# Side-chain replacements in a minibinder against a DUF3052 protein

The target is a DUF3052 domain-containing protein from Actinomycetes.

Target sequence: MPASEYEAVVGAFNPGQVVQEFWWDEDADDDLRKGIEEHTGEQLVDEDHHDVCDGAIIWWRKSDAEDGDLTDLLVDAQANLDDGGVIWVLTPKPNTNEHVPTGEVAEAARVAGMNATSAVSAGDSWSGTQVVSRSRGR

Starting binder sequence: SLEKLLKQLEDQMIEFIEYLNYRLEYFEDNGEFDDPEELESFLSIAESHIKNIYSIIEKIIKELQ

In silico complex, binder last:
């Protein structure tokens, strides 16, 4: 069982699934990462992975906008994602200079042609916003 | 601990208020929920924030017992 503080994010993935990780850095929550890997039984794969993935996580800080675009990352993640796959965008919580509000993630998802569908706490330092493909009937 | 739970509650309330303000501004600028998926997205995210806040409050009450 994942620790309760990560349950919403970890529980979105299933055993045997391959989850792609985007824009990891040393501030990432290693316990969340390990919780996902323990639950799926598979190691997270990085941005260089070319085979279809079952899910994705994206670490996104306010300062990351200086080097990239969250909408573009969502498009990249979606392009490698199997039907019905889930993306979690992980953003720093309030009270830091790196905080990214849920609304900004939801807007990036909308522009990418996707929908944000859930917002959860993912440990002490991170929040998760769940992003899925827009309606194709599933 | 109670201190950790109170911090989590504060963070979740801030994020919920930020989200509501974002959607209010979007609605004022665009004036409608004529896209069913936008309405569903709003309701789903709002519900998830409320559920998270409720969960933290339940844990706080349990700590106080």
């Amino acid at each position: 069982m994942p620790a309760s503080e990560y349950e919403a994010v970890v529980g979105a993935f299933n055993p045997g699934q391959v989850v792609q990780e985007f824009w990891w850095d040393e501030d990432a929550d290693d316990d969340l990462r390990k919780g996902i890997e323990e639950h799926t039984g598979e190691q997270l794969v990085d941005e260089d992975h070319h085979d279809v993935c079952d899910g994705a996580i994206i670490w996104w800080r306010k300062s990351d906008a200086e080097d990239g675009d969250l909408t573009d990352l969502l498009v990249d993640a979606q392009a490698n994602l199997d039907d019905g796959g889930v993306i979690w965008v992980l953003t720093p919580k309030p009270n830091t200079n790196e905080h990214v509000p849920t609304g900004e993630v939801a807007e990036a998802a909308r522009v990418a042609g996707m929908n944000a569908t859930s917002a959860v706490s993912a440990g002490d330092s991170w929040s998760g916003t769940q992003v899925v493909s827009r309606s194709r009937g599933r | 601990s109670l201190e950790k739970l109170l911090k989590q509650l504060e963070d979740q309330m801030i994020e919920f208020i930020e989200y509501l303000n974002y959607r209010l501004e979007y609605f004022e600028d665009n004036g409608e929920f004529d896209d069913p998926e936008e309405l569903e997205s709003f309701l789903s995210i709002a519900e998830s924030h409320i559920k998270n806040i409720y969960s933290i409050i339940e844990k706080i009450i349990k700590e106080l017992q």

All structures and effects on binding described here are computed, not measured.

## 1. Positions 22, 49 and 52

The first candidate changes binder Tyr22 to His, His49 to Met and Asn52 to Tyr. Tyr22 lies against target Gly103 and Glu107, hydrogen-bonding to the latter; His49 touches target Thr102; and Asn52 bonds to the backbone of target Ala119.

Predicted affinity is about the same, so the starting design remains the incumbent. His22 bonds to the Gly103 backbone, Met49 touches both Thr102 and Ala119, and Tyr52 bonds to target Ser121. The new interactions may simply offset those lost.

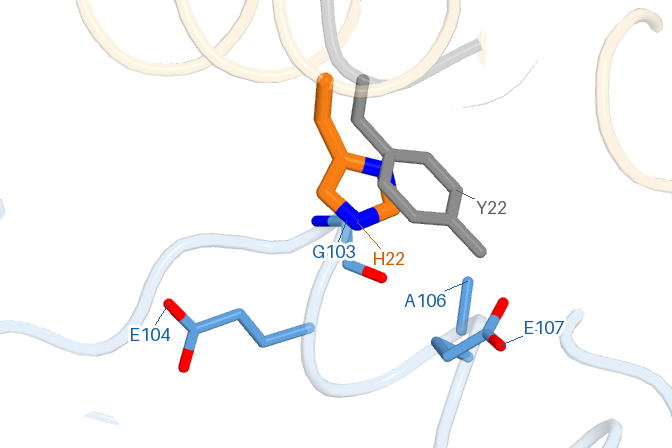
Tyr22 to His near target Gly103 and Glu107, with the old side chain gray, the new one orange and target residues blue. These views use one predicted model apiece and draw its polar contacts as dashes; a bond that most other predictions lack is treated as absent in the text.

## 2. Positions 15, 44 and 52

Binder Glu15 to Asp and Ser44 to Gly accompany Asn52 to Tyr. Glu15 rests on target Pro94 and His99 and hydrogen-bonds to Ser127, while Ser44 and Asn52 bond to the target backbone at Thr117 and Ala119.

The calculation shows no clear preference, and the incumbent stays. Asp15 bonds to target Thr102 instead, Gly44 only grazes the target strand, and Tyr52 leans on target Ser121. The bonds to Thr102 may compensate for the losses.

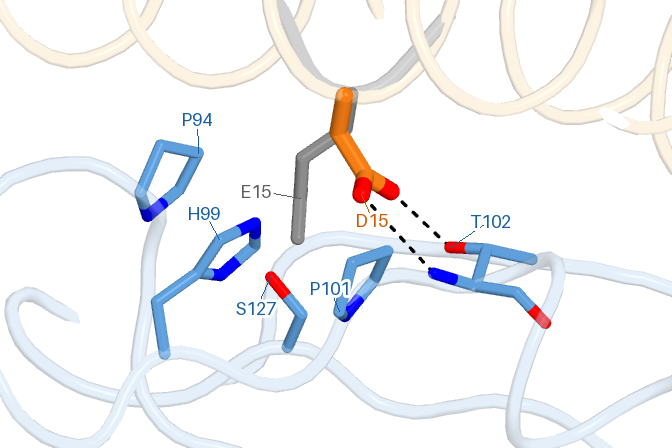
Glu15 to Asp among target Pro94, His99, Thr102 and Ser127.

## 3. Positions 22, 37 and 52

The binder replacements are Tyr22 to Phe, Glu37 to Tyr and Asn52 to Gln. Glu37, in the second helix, hydrogen-bonds to target Asn115 and forms a salt bridge with Arg134. Tyr22 and Asn52 bond to target Glu107 and Ala119.

The modelled interface improves, and all three are carried forward. Phe22 still covers target Gly103 and Glu107, without the hydrogen bond, and Tyr37 lies against Arg134. The longer Gln52 reaches target Val120 and bonds to the Ser121 backbone. Nearby, binder Ser48 gains a bond to target Ser118 as binder Ser44 loses its own to Thr117. An aromatic face against arginine and a longer reach along the strand could both help, but neither is tested alone.

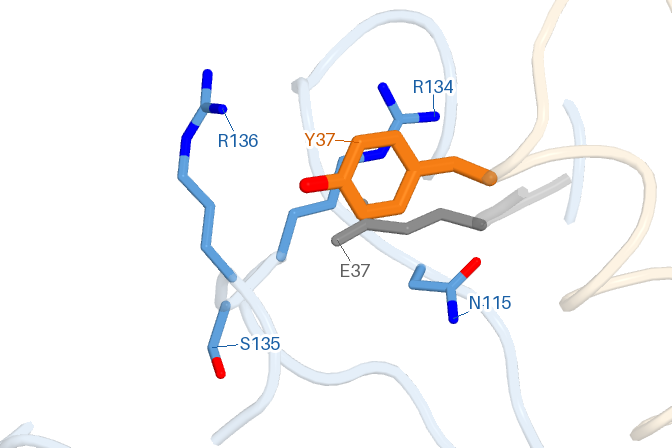
Glu37 to Tyr beside target Asn115 and Arg134.

## 4. Position 11

The sole replacement is Asp11 to Tyr, in the binder's first helix. In the incumbent, the aspartate touches Lys93 in a target loop.

Predicted affinity rises, and Tyr11 is kept. It spreads across target Lys93, Pro94 and Asn95. Binder Gln8 gains hydrogen bonds to target Lys93 and the Asp124 backbone, although binder Ser48 loses its recent bond. The broad ring probably suits the nonpolar surfaces of proline and the lysine stem better than a short carboxylate does.

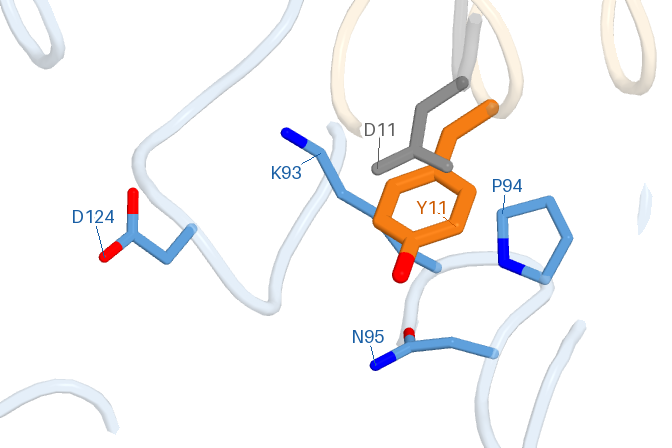
Asp11 to Tyr beside target Lys93, Pro94 and Asn95.

## 5. Position 34

Asp34 to Leu alters a binder loop residue that has no lasting contact with the target.

The modelled interface is essentially unchanged, and the replacement is set aside. Leucine finds no partner either, which likely explains the indifference.

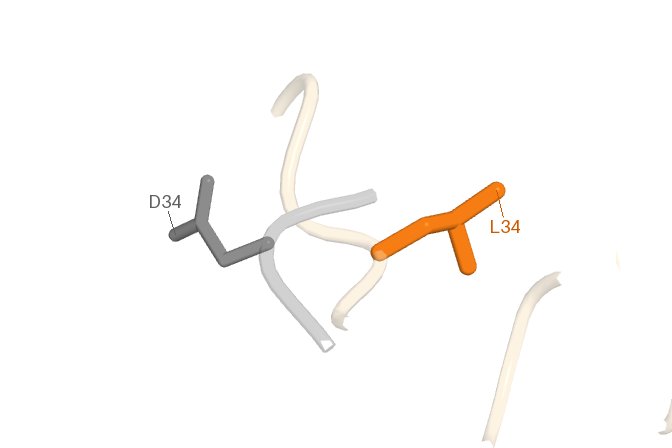
Asp34 to Leu, with no target residue near enough to draw.

## 6. Position 32

Glu32 to Gly removes a side chain from the same binder loop, again one without a steady target partner.

Predicted affinity holds level, so Glu32 stays. Glycine also makes no contact, and any added flexibility appears to matter little.

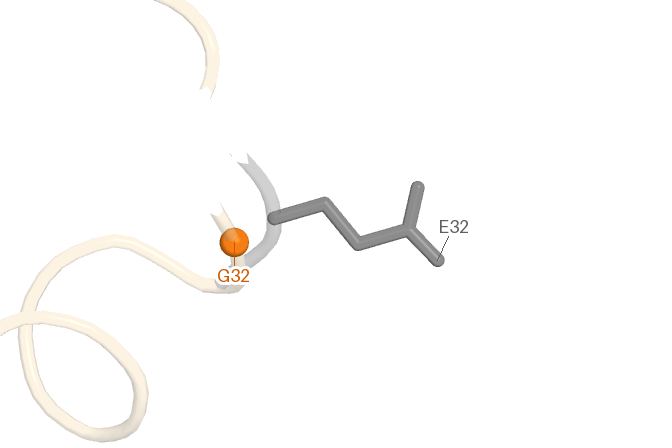
Glu32 to Gly, with no target residue within drawing range.

## 7. Position 4

This candidate changes binder Lys4 to Arg. The lysine, early in the first helix, forms salt bridges with target Glu5 and Asp124.

The calculation rates the two about equally, and the incumbent stands. Arginine keeps both bridges and adds some packing against Asp124, suggesting that either positive side chain satisfies this acidic pair.

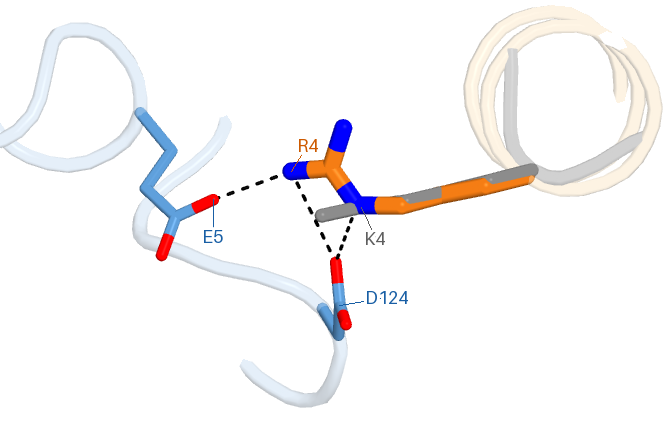
Lys4 to Arg with target Glu5 and Asp124.

## 8. Position 40

Glu40 to Asp shortens a side chain in the binder's second helix that only brushes target Asn115.

No appreciable change in binding is predicted, and Glu40 is retained. Aspartate has the same charge and the same marginal contact, so length is probably unimportant here.

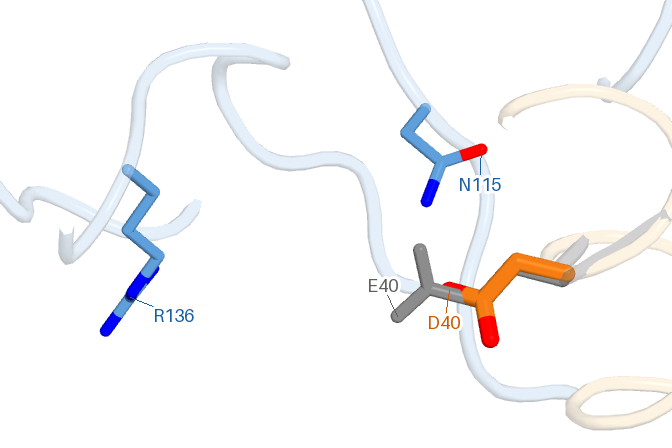
Glu40 to Asp near target Asn115 and Arg136.

## 9. Position 38

Glu38 to Lys reverses a charge in the binder's second helix. The glutamate lies against target Arg110 and forms a salt bridge with Arg134.

The replacement is predicted to weaken binding and is dropped. Lys38 still touches Arg110, but it loses the bridge and brings two positive charges together. Repulsion from this basic patch is the likely cause.

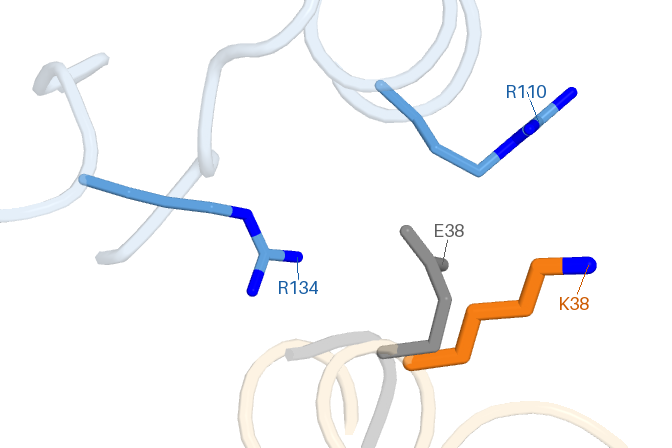
Glu38 to Lys with target Arg110 and Arg134.

## 10. Positions 14, 15 and 18

The binder's first helix receives Ile14 to Leu, Glu15 to His and Glu18 to Lys. Ile14 touches target Pro94, and Glu15 meets target Pro94, His99 and Ser127. Glu18 hydrogen-bonds to target His99 and rests against it and Pro101.

The candidate is strongly disfavored by the calculation and is discarded. It cannot be placed reliably on the target, so its contacts are unknown. Removing two acids and adding a positive charge may spoil the match to the His99 loop, but no single replacement can be blamed.

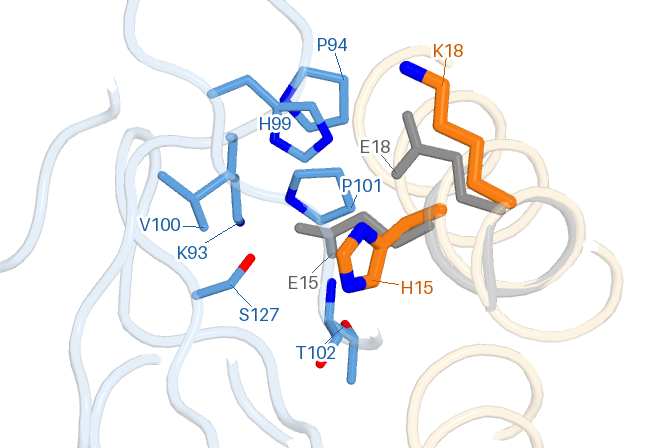
Glu15 to His and Glu18 to Lys, overlaid on the incumbent's pose near target Pro94, His99, Pro101 and Ser127.

## 11. Positions 11, 18 and 40

Here binder Tyr11 to Met joins Glu18 to Leu and Glu40 to Lys. Tyr11 covers target Lys93 through Asn95, Glu18 bonds to target His99, and Glu40 skims target Asn115.

Predicted affinity falls sharply, and none is kept. Met11 preserves the loop contacts, but Leu18 scarcely reaches target Pro94 and His99, and Lys40 has no steady partner. Binder Gln8 loses both hydrogen bonds, and binder Glu15 leaves His99. A new salt bridge from binder Glu38 to target Arg110 and a contact from binder Ile45 to target Thr102 do not compensate. A looser polar network around the target loop is a plausible cause.

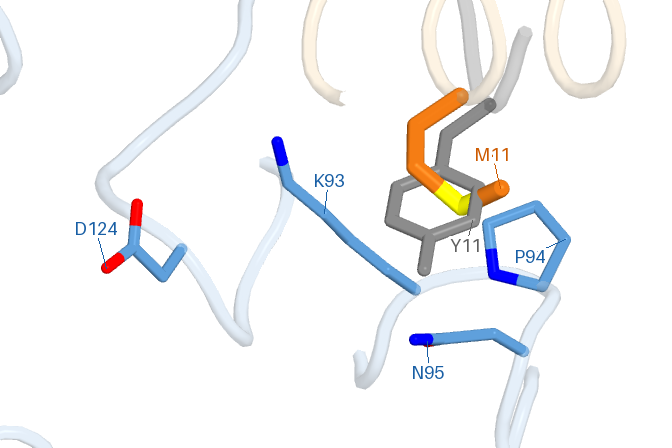
Tyr11 to Met beside target Lys93, Pro94 and Asn95.

## 12. Position 15

Binder Glu15 to Asn puts a shorter, neutral amide in place of the acid that contacts target Pro94, His99 and Ser127.

The prediction hardly moves, and Glu15 remains. Asn15 gives up His99 but still touches Pro94 and bonds to Ser127, so a negative charge seems dispensable here.

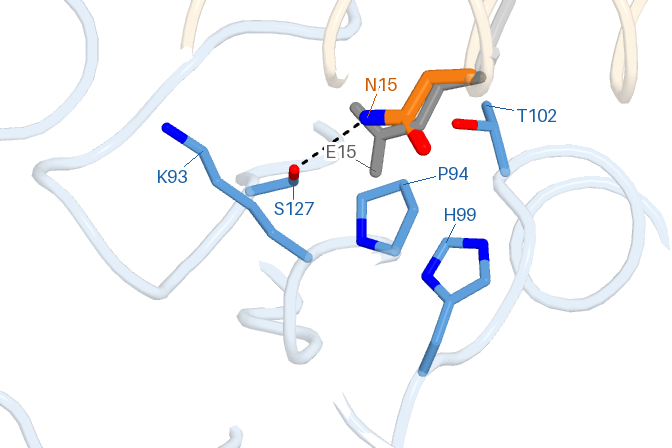
Glu15 to Asn among target Pro94, His99 and Ser127.

## 13. Positions 11, 15, 44 and 45

This candidate combines binder Tyr11 to Asp, Glu15 to Met, Ser44 to Asn and Ile45 to Val. Tyr11 and Glu15 engage the target's Pro94 loop. Along the target strand, Ser44 touches Thr117, and Ile45 spans Ala116, Thr117 and Ser118.

The modelled interface deteriorates, leaving the incumbent in place. Asp11 touches only Pro94, and binder Gln8 loses its bonds. Met15 meets target Pro94 and Ser127 without a hydrogen bond, Asn44 stays on Thr117, and Val45 falls short of Ser118. Undoing the gain of candidate 4 probably contributes, though the other replacements may share the cost.

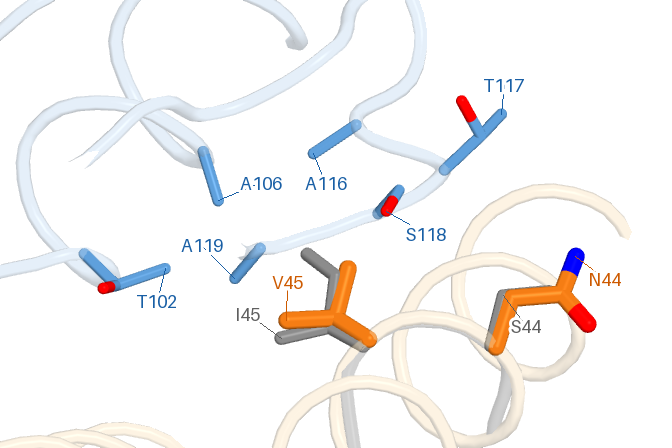
Ile45 to Val and Ser44 to Asn along target Ala116, Thr117 and Ser118.

## 14. Positions 34, 44, 49 and 58

The binder takes Asp34 to Leu, Ser44 to Asn, His49 to Phe and Glu58 to Gln. Ser44 touches target Thr117 and His49 touches target Thr102; the other two have no steady target contact.

The calculation favors this candidate, which becomes the incumbent with all four replacements. Phe49 spans target Thr102 and Ala119, Asn44 keeps Thr117, and Leu34 and Gln58 remain unengaged. Binder Gln8 gains a bond to target Ser121, while binder Glu18 leaves target Pro101. A nonpolar ring may suit the methyl groups of threonine and alanine. However, Met49 reaches the same pair in candidate 1 without a net gain, so these contacts alone do not explain the result.

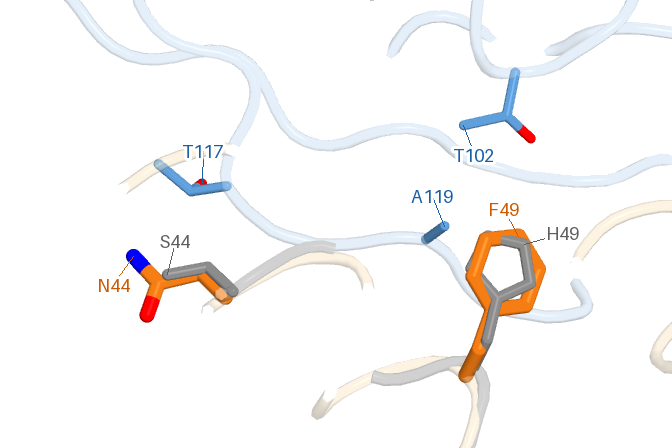
His49 to Phe and Ser44 to Asn near target Thr102, Thr117 and Ala119.

## 15. Positions 25, 38 and 43

The binder replacements are Glu25 to Lys, Glu38 to Ser and Leu43 to Phe. Only Glu38 steadily engages the target, at Arg110 and Arg134.

Predicted binding is much as before, and none is adopted. Ser38 makes only glancing contact with Arg110, while Lys25 and Phe43 stay off the interface. The salt bridge thus appears expendable, which supports repulsion as the explanation for candidate 9.

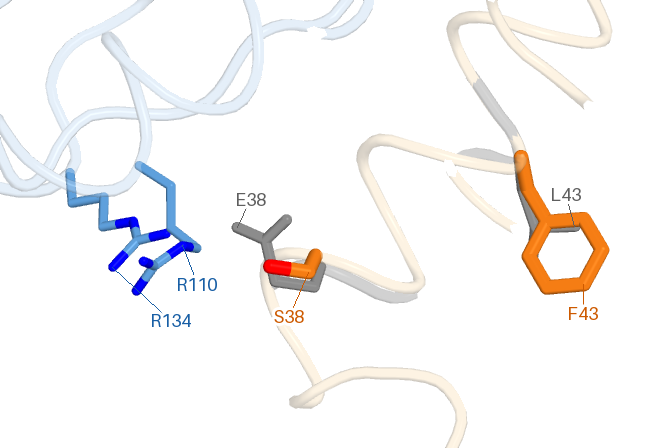
Glu38 to Ser and Leu43 to Phe, shown with target Arg110 and Arg134.

## 16. Positions 11, 18, 37 and 44

Binder Tyr11 to Phe comes with Glu18 to Lys, Tyr37 to Phe and Asn44 to Met. On the target, the old residues respectively contact Lys93 through Asn95; His99; Asn115 and Arg134; and Thr117.

Predicted affinity falls, and the incumbent is retained. Most contacts survive: Phe11 covers the same loop, Lys18 bonds to His99, and Met44 touches Thr117. Phe37 keeps Arg134 but loses Asn115, and binder Ser48 regains its bond to target Ser118. These small shifts give no clear explanation, though the charge reversal or the missing hydroxyl groups could contribute.

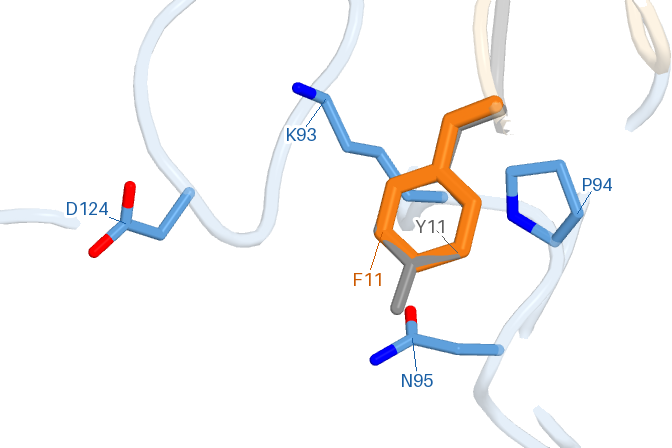
Tyr11 to Phe beside target Lys93, Pro94 and Asn95.

## What the predictions favor

The best design is candidate 14, which also carries the replacements of candidates 3 and 4. Its interface is modelled with confidence, and the calculation favors it over the start by a wide margin.

Final binder sequence: SLEKLLKQLEYQMIEFIEYLNFRLEYFEDNGEFLDPYELESFLNIAESFIKQIYSIIQKIIKELQ

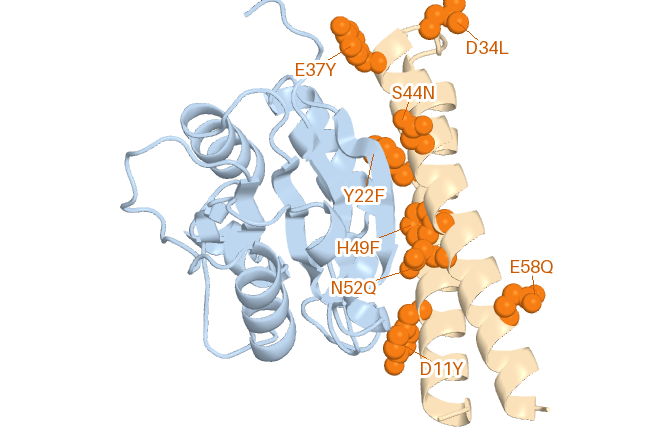
The final complex, with the target pale blue, the binder pale orange and side chains that differ from the start as orange spheres.

On the binder's first helix, the predictions favor tyrosine at position 11 against target Lys93, Pro94 and Asn95, the only gain traced to a single replacement. Around it, the best model has a positive residue at 4 for target Glu5 and Asp124, a hydrogen-bonding Gln8, and a nonpolar Ile14 on target Pro94. Position 15 accepts an acid or an amide, Glu18 bonds to target His99, and aromatic rings at 19 and 22 cover the target helix around Gly103.

On the second helix, the favored design sets Tyr37 against target Arg134, while binder Ser41 and Ser48 hydrogen-bond to the target strand's backbone. Bulky nonpolar side chains at 45 and 49 cover that strand, and binder Gln52 reaches the backbone of target Ser121. Support for these choices comes only from combined replacements or modelled contacts.

The predictions argue against a positive charge at binder position 38, beside target Arg110. They also suggest keeping Tyr11 and Glu18, since every candidate that replaces either is disfavored, although always alongside other changes. Single replacements at binder positions 32, 34 and 40, which have little or no target contact, bring no predicted benefit.